Mutating a minibinder against a DUF6265 protein

The target is a DUF6265 domain-containing protein from Alteromonadales.

Target sequence: MGGSMMGAFKLVVEDQVQFYEIETISQVNDTLMFRLKHFNKDLTGWEEKDKTVDFKLVKVTDNKVYFNGLTLERINDNEINIYVAIEQEGNTTEEKFNYKRVE

Starting minibinder sequence: MDFKNIDLESMSLDEKFKLMPKVVRDVPNAVFKHSLNRRIVLRVLELSKEEGIKARVEKKFVVFPDN

The two are predicted to dock like this:
């Protein structure tokens, strides 16, 4: 992971974009940081100009990067999974979101 | 709440918990709120499918290689 990654999550209902989420993974000092912001269809932002939602690095394994609250899994060069954790009914559960690389 | 006109930016935490009653209520931080929103999105997709309403999520990434 010497470069950087940019991801996008888009919800569309009845052919109308409800929102975009733009995510990045990059080096910050001695660690990796997963950061994201949300934007409306017209690119007005949900978060303030200099605010992001940040997930700090916990650990790295061969095919996974664990952040605080979410995990990135490399499947291959063109496909990753992002697992988002939440506590539900007294247990921590994960939801998988599959991302495909843009050519 | 009309799930077809969901506005996650302005929706209150109480409204979000009503959509996700099994999620444990705690002092929310930005990470928790993000996770809750992602689960609500999945619920919107589920309800849309049941109602015959067109809804989808697109998920893509790009890599900027080392110099």
């Amino acid at each position: 992971m010497g470069g950087s990654m940019m991801g996008a999550f888009k919800l569309v209902v009845e052919d109308q974009v409800q929102f975009y989420e733009i995510e990045t993974i990059s080096q910050v000092n001695d660690t990796l940081m997963f950061r994201l912001k949300h934007f409306n269809k017209d690119l007005t932002g949900w978060e303030e100009k200099d605010k992001t939602v940040d997930f700090k690095l916990v650990k790295v394994t061969d095919n996974k990067v664990y952040f605080n609250g979410l995990t990135l899994e490399r499947i291959n060069d063109n496909e990753i999974n992002i697992y988002v954790a939440i506590e539900q009914e007294g247990n921590t559960t994960e939801e998988k979101f599959n991302y495909k690389r843009v050519e | 709440m009309d799930f077809k006109n969901i506005d996650l930016e302005s929706m209150s935490l109480d409204e979000k918990f009503k959509l996700m009653p099994k999620v444990v209520r705690d002092v929310p931080n930005a990470v928790f709120k993000h996770s809750l929103n992602r689960r609500i999105v999945l619920r919107v997709l589920e309800l849309s499918k049941e109602e015959g309403i067109k809804a989808r999520v697109e998920k893509k990434f790009v890599v900027f290689p080392d110099n």

All structures and binding effects described here are computed predictions, not laboratory measurements.

The first candidate mutates valine 57 to tryptophan in the binder's strand, and predicted affinity rises. Val57 lies against the target's Phe9 and Leu11, whereas Trp57 keeps Phe9 and exchanges Leu11 for Phe97, aromatic neighbours that plausibly suit its large ring. Elsewhere, the binder's Leu8 and Glu9 lose contacts, while its Phe17 reaches target Val13 and Gln18 and its Met20 reaches target Phe19. This candidate becomes the reference, the best design so far, on which new mutations are made and judged.

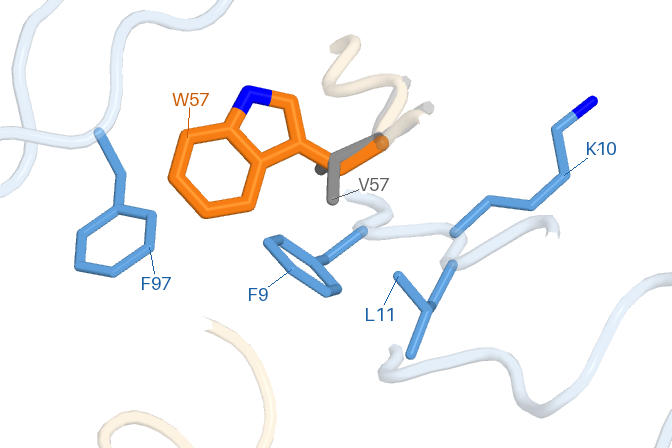
Binder valine 57 (gray) to tryptophan (orange), with target Phe9, Lys10, Leu11 and Phe97 in blue. Dashes in these pictures mark polar contacts in a single prediction; a bond that most other predictions lack is treated as absent in the text.

Mutating phenylalanine 17 to leucine, in the binder's first helix, makes predicted affinity fall sharply. Phe17 rests on target Val13 and Gln18, but with leucine the binder cannot be placed with confidence. Leucine is also hydrophobic, so the ring's size or flatness may be what matters.

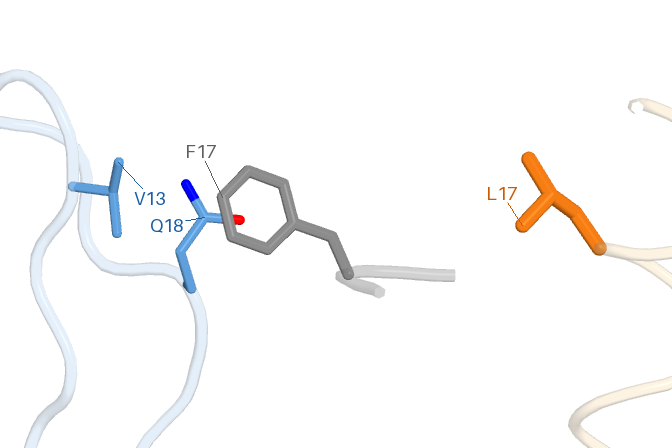
Phenylalanine 17 to leucine, overlaid on the reference pose beside target Val13 and Gln18.

The next candidate combines lysine 59 to methionine in the strand with aspartate 66 to proline in the binder's tail. Predicted affinity falls steeply. Lys59 lies along target Phe9, Phe97, Asn98 and Tyr99, while Asp66 touches target Met1 and hydrogen bonds to the backbone of Gly2. No reliable complex emerges, and the effects of the two mutations cannot be separated.

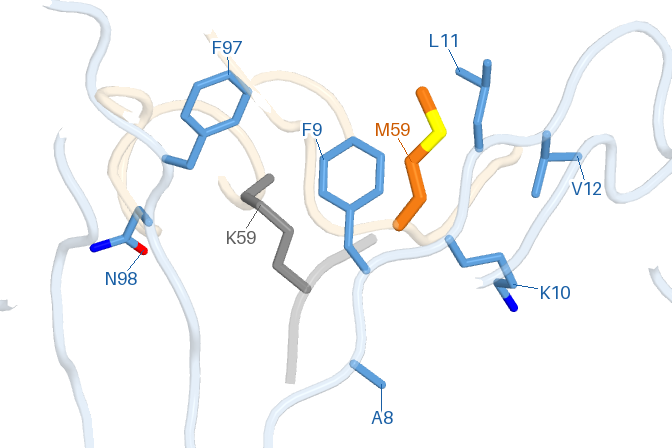
Lysine 59 to methionine, overlaid on the reference pose near target Phe9, Phe97 and Asn98.

With arginine 25 to glutamine in the first helix, predicted affinity falls far below the reference. The binder's Arg25 only grazes target Trp46, yet the mutant has no dependable position on the target. A positive charge is removed, but so marginal a contact does not explain the result.

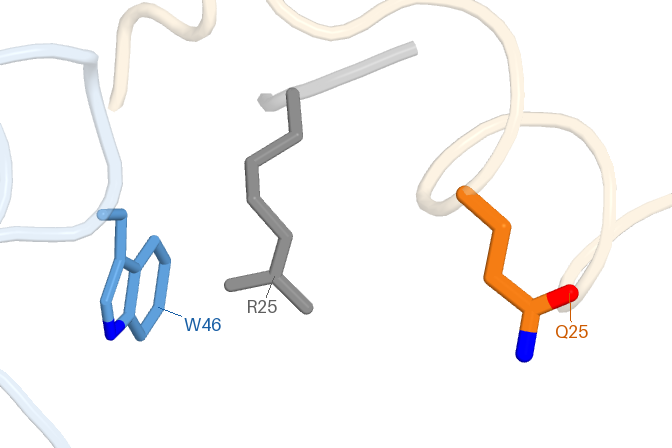
Arginine 25 to glutamine, overlaid on the reference pose beside target Trp46.

Pairing lysine 60 to serine in the strand with aspartate 66 to proline brings a large fall in predicted affinity. Lys60 makes a backbone hydrogen bond with target Ala8 and leans on Lys100 and Val102. Serine may be too short for that packing, and proline may disturb the tail's bond to target Gly2, but the mutant's placement is uncertain and neither mutation is tested alone.

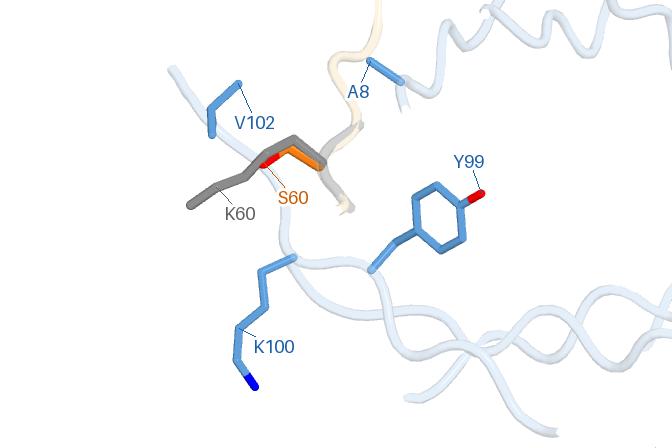
Lysine 60 to serine, with target Ala8, Tyr99, Lys100 and Val102.

Histidine 34 to phenylalanine in the second helix comes together with valine 62 to alanine in the strand. Predicted affinity falls heavily, leaving no trustworthy binding geometry. His34 sits against target Leu36, Phe55 and Val84, and Val62 both touches target Met6 and pairs with its backbone. Losing histidine's polarity or valine's preference for a strand could each contribute.

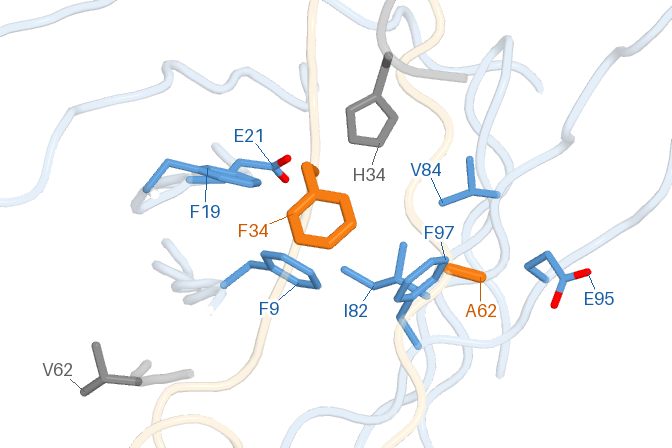
Histidine 34 to phenylalanine and valine 62 to alanine, overlaid on the reference pose with target Phe9, Phe19, Glu21 and Val84.

Another candidate changes the strand neighbours glutamate 58 to tyrosine and lysine 59 to isoleucine, and predicted affinity falls by a wide margin. Glu58 forms a salt bridge with target Lys10 that tyrosine cannot reproduce. Isoleucine may also fit less well than flexible lysine along target Phe9, Phe97 and Tyr99. Without a convincing model of the complex, the cause remains open.

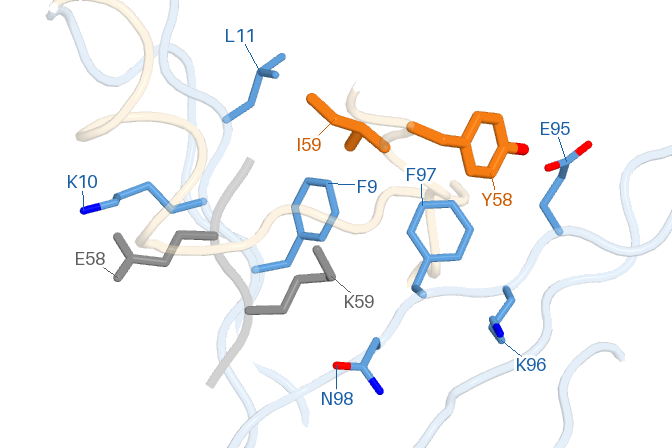
Glutamate 58 to tyrosine and lysine 59 to isoleucine, overlaid on the reference pose near target Phe9, Lys10 and Phe97.

On its own, valine 62 to tryptophan makes predicted affinity fall sharply. Val62 pairs with target Met6, whereas the mutant finds no well-defined place to bind. Valine branches close to the backbone and favours an extended strand, so tryptophan may weaken that pairing or be too bulky for the site.

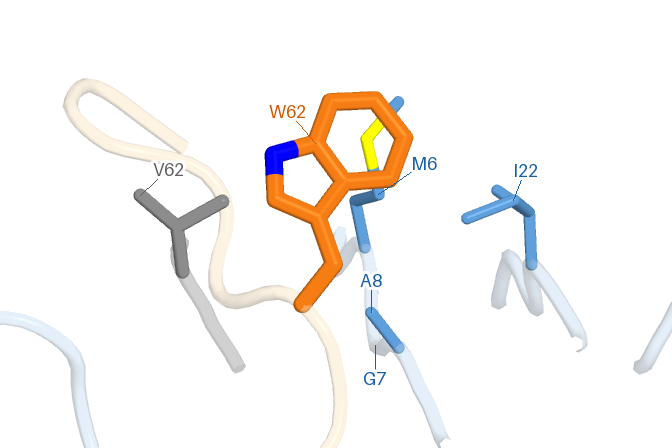
Valine 62 to tryptophan, overlaid on the reference pose near target Met6, Gly7, Ala8 and Ile22.

The next candidate mutates asparagine 37 to histidine in the second helix and returns tryptophan 57 to valine. Predicted affinity rises. Asn37 scarcely reaches target Phe19, His38 and Trp46, but His37 settles against them, suggesting that a compact ring suits this aromatic patch. Val57 keeps target Phe9 and gives up Phe97. The binder's Arg25 and Arg38 gain packing on target Trp46 and Val84, respectively, while its Val31, His34 and Ser35 shed some contacts. Both mutations carry forward into the new reference.

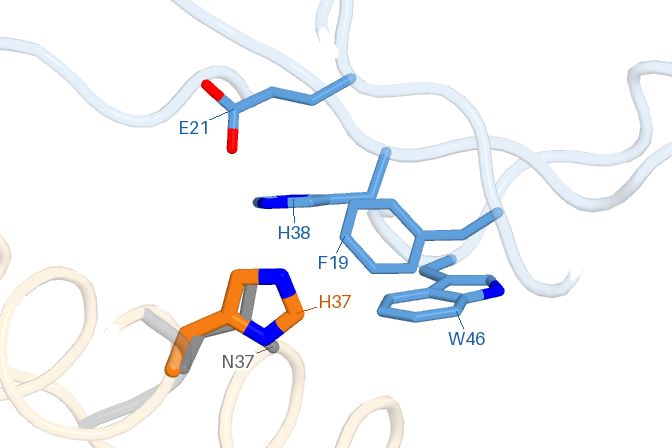
Asparagine 37 to histidine, with target Phe19, Glu21, His38 and Trp46.

Changing phenylalanine 61 to lysine in the strand causes a steep fall in predicted affinity. Phe61 nestles among target Met5, Asn78, Glu79, Ile80, Tyr99, Lys100 and Arg101, and the mutant cannot be docked reliably. A flexible, charged chain probably fills this partly hydrophobic site poorly, especially beside the target's own positive charges.

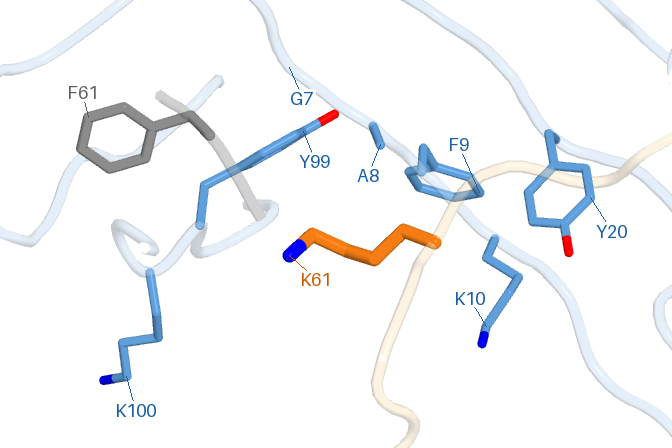
Phenylalanine 61 to lysine, overlaid on the reference pose near target Ala8, Phe9, Tyr99 and Lys100.

When glutamate 58 to arginine accompanies phenylalanine 61 to leucine, predicted affinity falls greatly and the binder's position becomes uncertain. Arginine would replace the salt bridge to target Lys10 with a like charge, while leucine would offer less surface to target Met5, Ile80 and Tyr99. Either could be responsible.

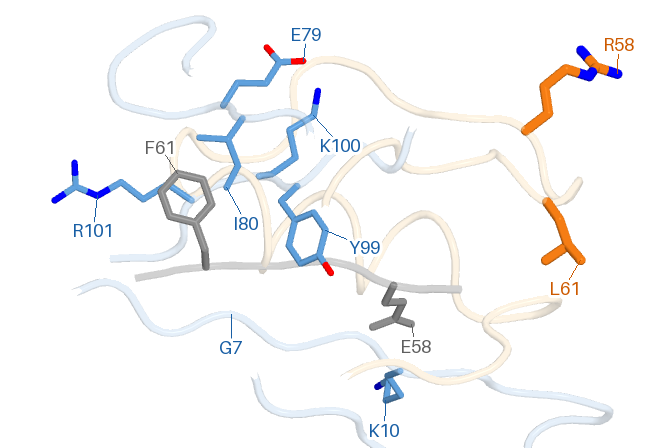
Glutamate 58 to arginine and phenylalanine 61 to leucine, overlaid on the reference pose with target Lys10, Ile80 and Tyr99.

Mutating lysine 59 to glutamine leaves predicted affinity about the same. Gln59 loses target Asn98 but retains Phe9, Phe97, Tyr99 and the backbone hydrogen bond to Lys100, and the binder's Val57 picks up target Leu11. The positive charge therefore seems dispensable when a flexible chain supplies similar packing. The reference keeps Lys59.

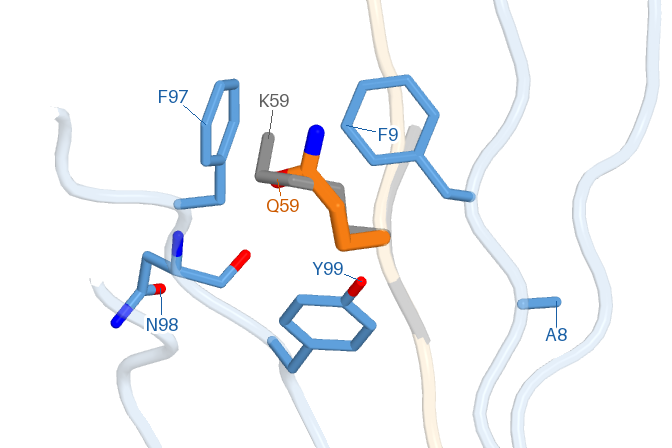
Lysine 59 to glutamine, with target Phe9, Phe97, Asn98 and Tyr99.

In the first helix, phenylalanine 17 to asparagine is combined with methionine 20 to asparagine. The fall in predicted affinity is large. Phe17 covers target Val13 and Gln18, whereas Asn17 has no lasting partner. Met20 covers target Phe19 and Trp46, whereas Asn20 meets Glu87 instead. The binder's Phe3 and Lys4 also replace its Pro21 and Val24 on target Trp46, suggesting that the helix shifts once these hydrophobic anchors become polar.

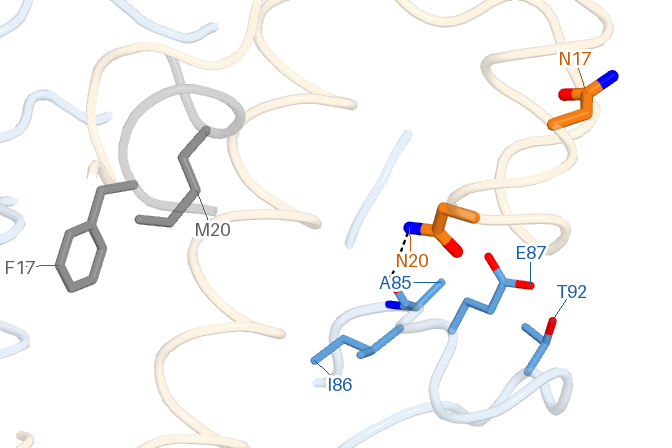
Phenylalanine 17 to asparagine and methionine 20 to asparagine, with the reference overlaid on the new pose near target Ala85, Ile86 and Glu87.

A candidate carrying glutamate 58 to alanine and phenylalanine 61 to methionine sees predicted affinity fall drastically. Alanine cannot form the salt bridge to target Lys10, and methionine, though hydrophobic, lacks the ring that lies against target Ile80 and Tyr99. No credible arrangement is predicted, and the loss cannot be assigned to one mutation.

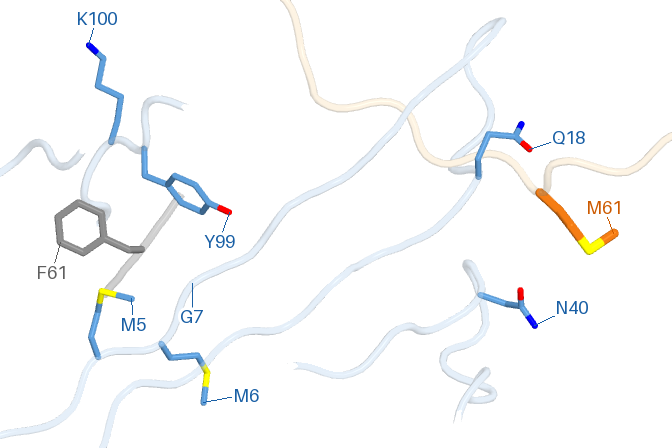
Phenylalanine 61 to methionine, overlaid on the reference pose near target Met5, Met6, Tyr99 and Lys100.

With histidine 37 to tryptophan in the second helix, predicted affinity falls sharply. Trp37 keeps histidine's contacts with target Phe19, His38 and Trp46 and adds Phe9 and Glu21. The binder's Phe17, Val31 and His34 gain contacts too, but its Arg25 leaves target Trp46 and its Ala55 leaves target Val13. The contacts alone do not explain so large a loss, although the bigger ring may strain the surrounding fit.

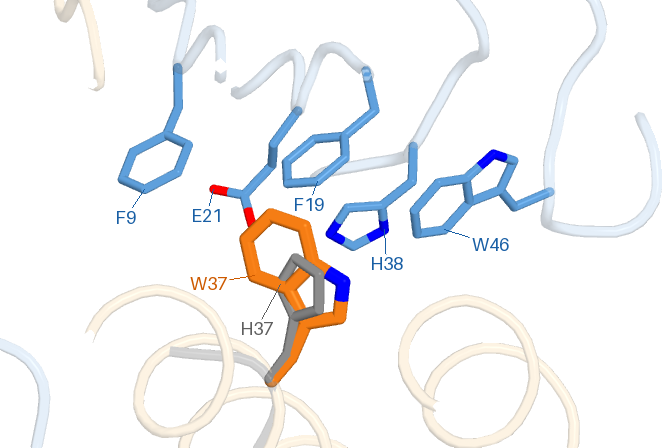
Histidine 37 to tryptophan, with target Phe9, Phe19, Glu21, His38 and Trp46.

Serine 35 to histidine, in the same helix, makes little difference to predicted affinity. Ser35 hydrogen bonds to the backbone of target Glu87. His35 bonds instead to the backbones of target Gly69 and Ala85, resting against them and Val84, and the binder's Asp66 gains a bond to target Gly2. The exchange appears roughly even, and the reference retains serine.

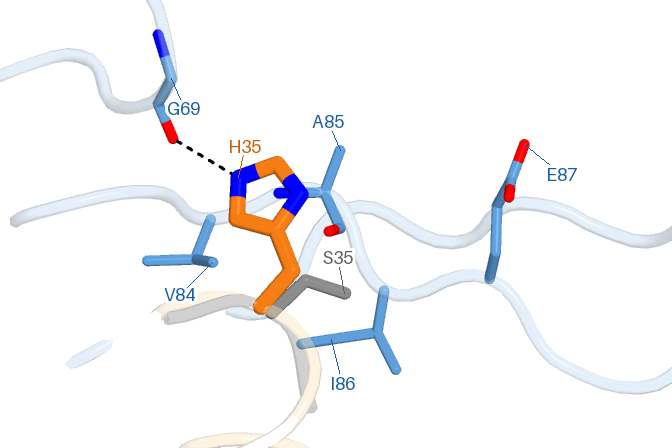
Serine 35 to histidine, with target Gly69, Val84, Ala85 and Glu87.

Combining lysine 59 to tyrosine with phenylalanine 61 to isoleucine makes predicted affinity fall. Tyr59 keeps lysine's packing partners but loses the backbone hydrogen bond to target Lys100. Ile61 preserves its backbone bonds yet no longer reaches target Asn78 and Glu79. The binder's Arg38 and Leu42 also part from target Phe97, although its Val57 gains target Leu11. Looser strand pairing and a less filled site may both contribute.

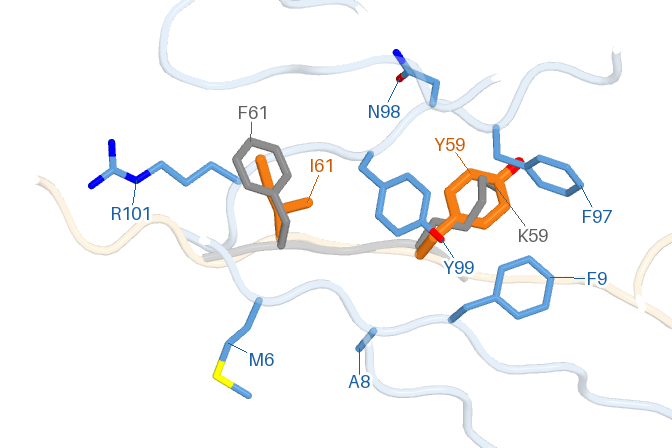
Lysine 59 to tyrosine and phenylalanine 61 to isoleucine, with target Phe9, Phe97, Tyr99 and Arg101.

The best design overall is the candidate that introduces His37 and restores Val57. Its predicted affinity is far above that of the starting design, and because the mutations at position 57 cancel, that gain belongs to asparagine 37 to histidine alone.

Final minibinder sequence: MDFKNIDLESMSLDEKFKLMPKVVRDVPNAVFKHSLHRRIVLRVLELSKEEGIKARVEKKFVVFPDN

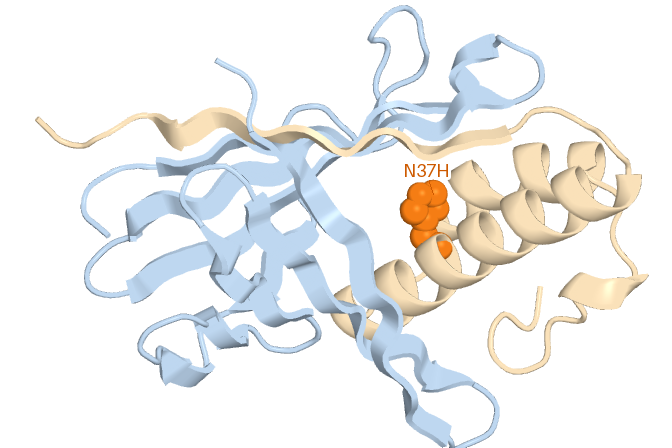
The final complex, with the target in pale blue, the binder in pale orange and the binder's His37 as orange spheres.

Against this target, the predictions favour a binder that pairs its backbone, from Lys54 to Phe64, with the target's first strand and covers the adjoining aromatic surface with its helices. On the binder's strand, they favour phenylalanine at 61, valine at 62 and a flexible chain such as lysine or glutamine at 59. Glutamate at 58, opposite target Lys10, is probably useful, although it is never changed alone.

In the binder's helices, the predictions favour histidine at 37 against target Phe19, His38 and Trp46, along with phenylalanine at 17 and arginine at 25. The modelled interface also includes hydrophobic packing by the binder's Met20 and salt bridges from its Arg38 to target Glu21 and Glu23, neither tested separately. The changes to avoid are removing the rings at 17 or 61, swapping Arg25 for glutamine and placing tryptophan at 37 or 62. Extra contacts alone do not ensure that predicted affinity rises.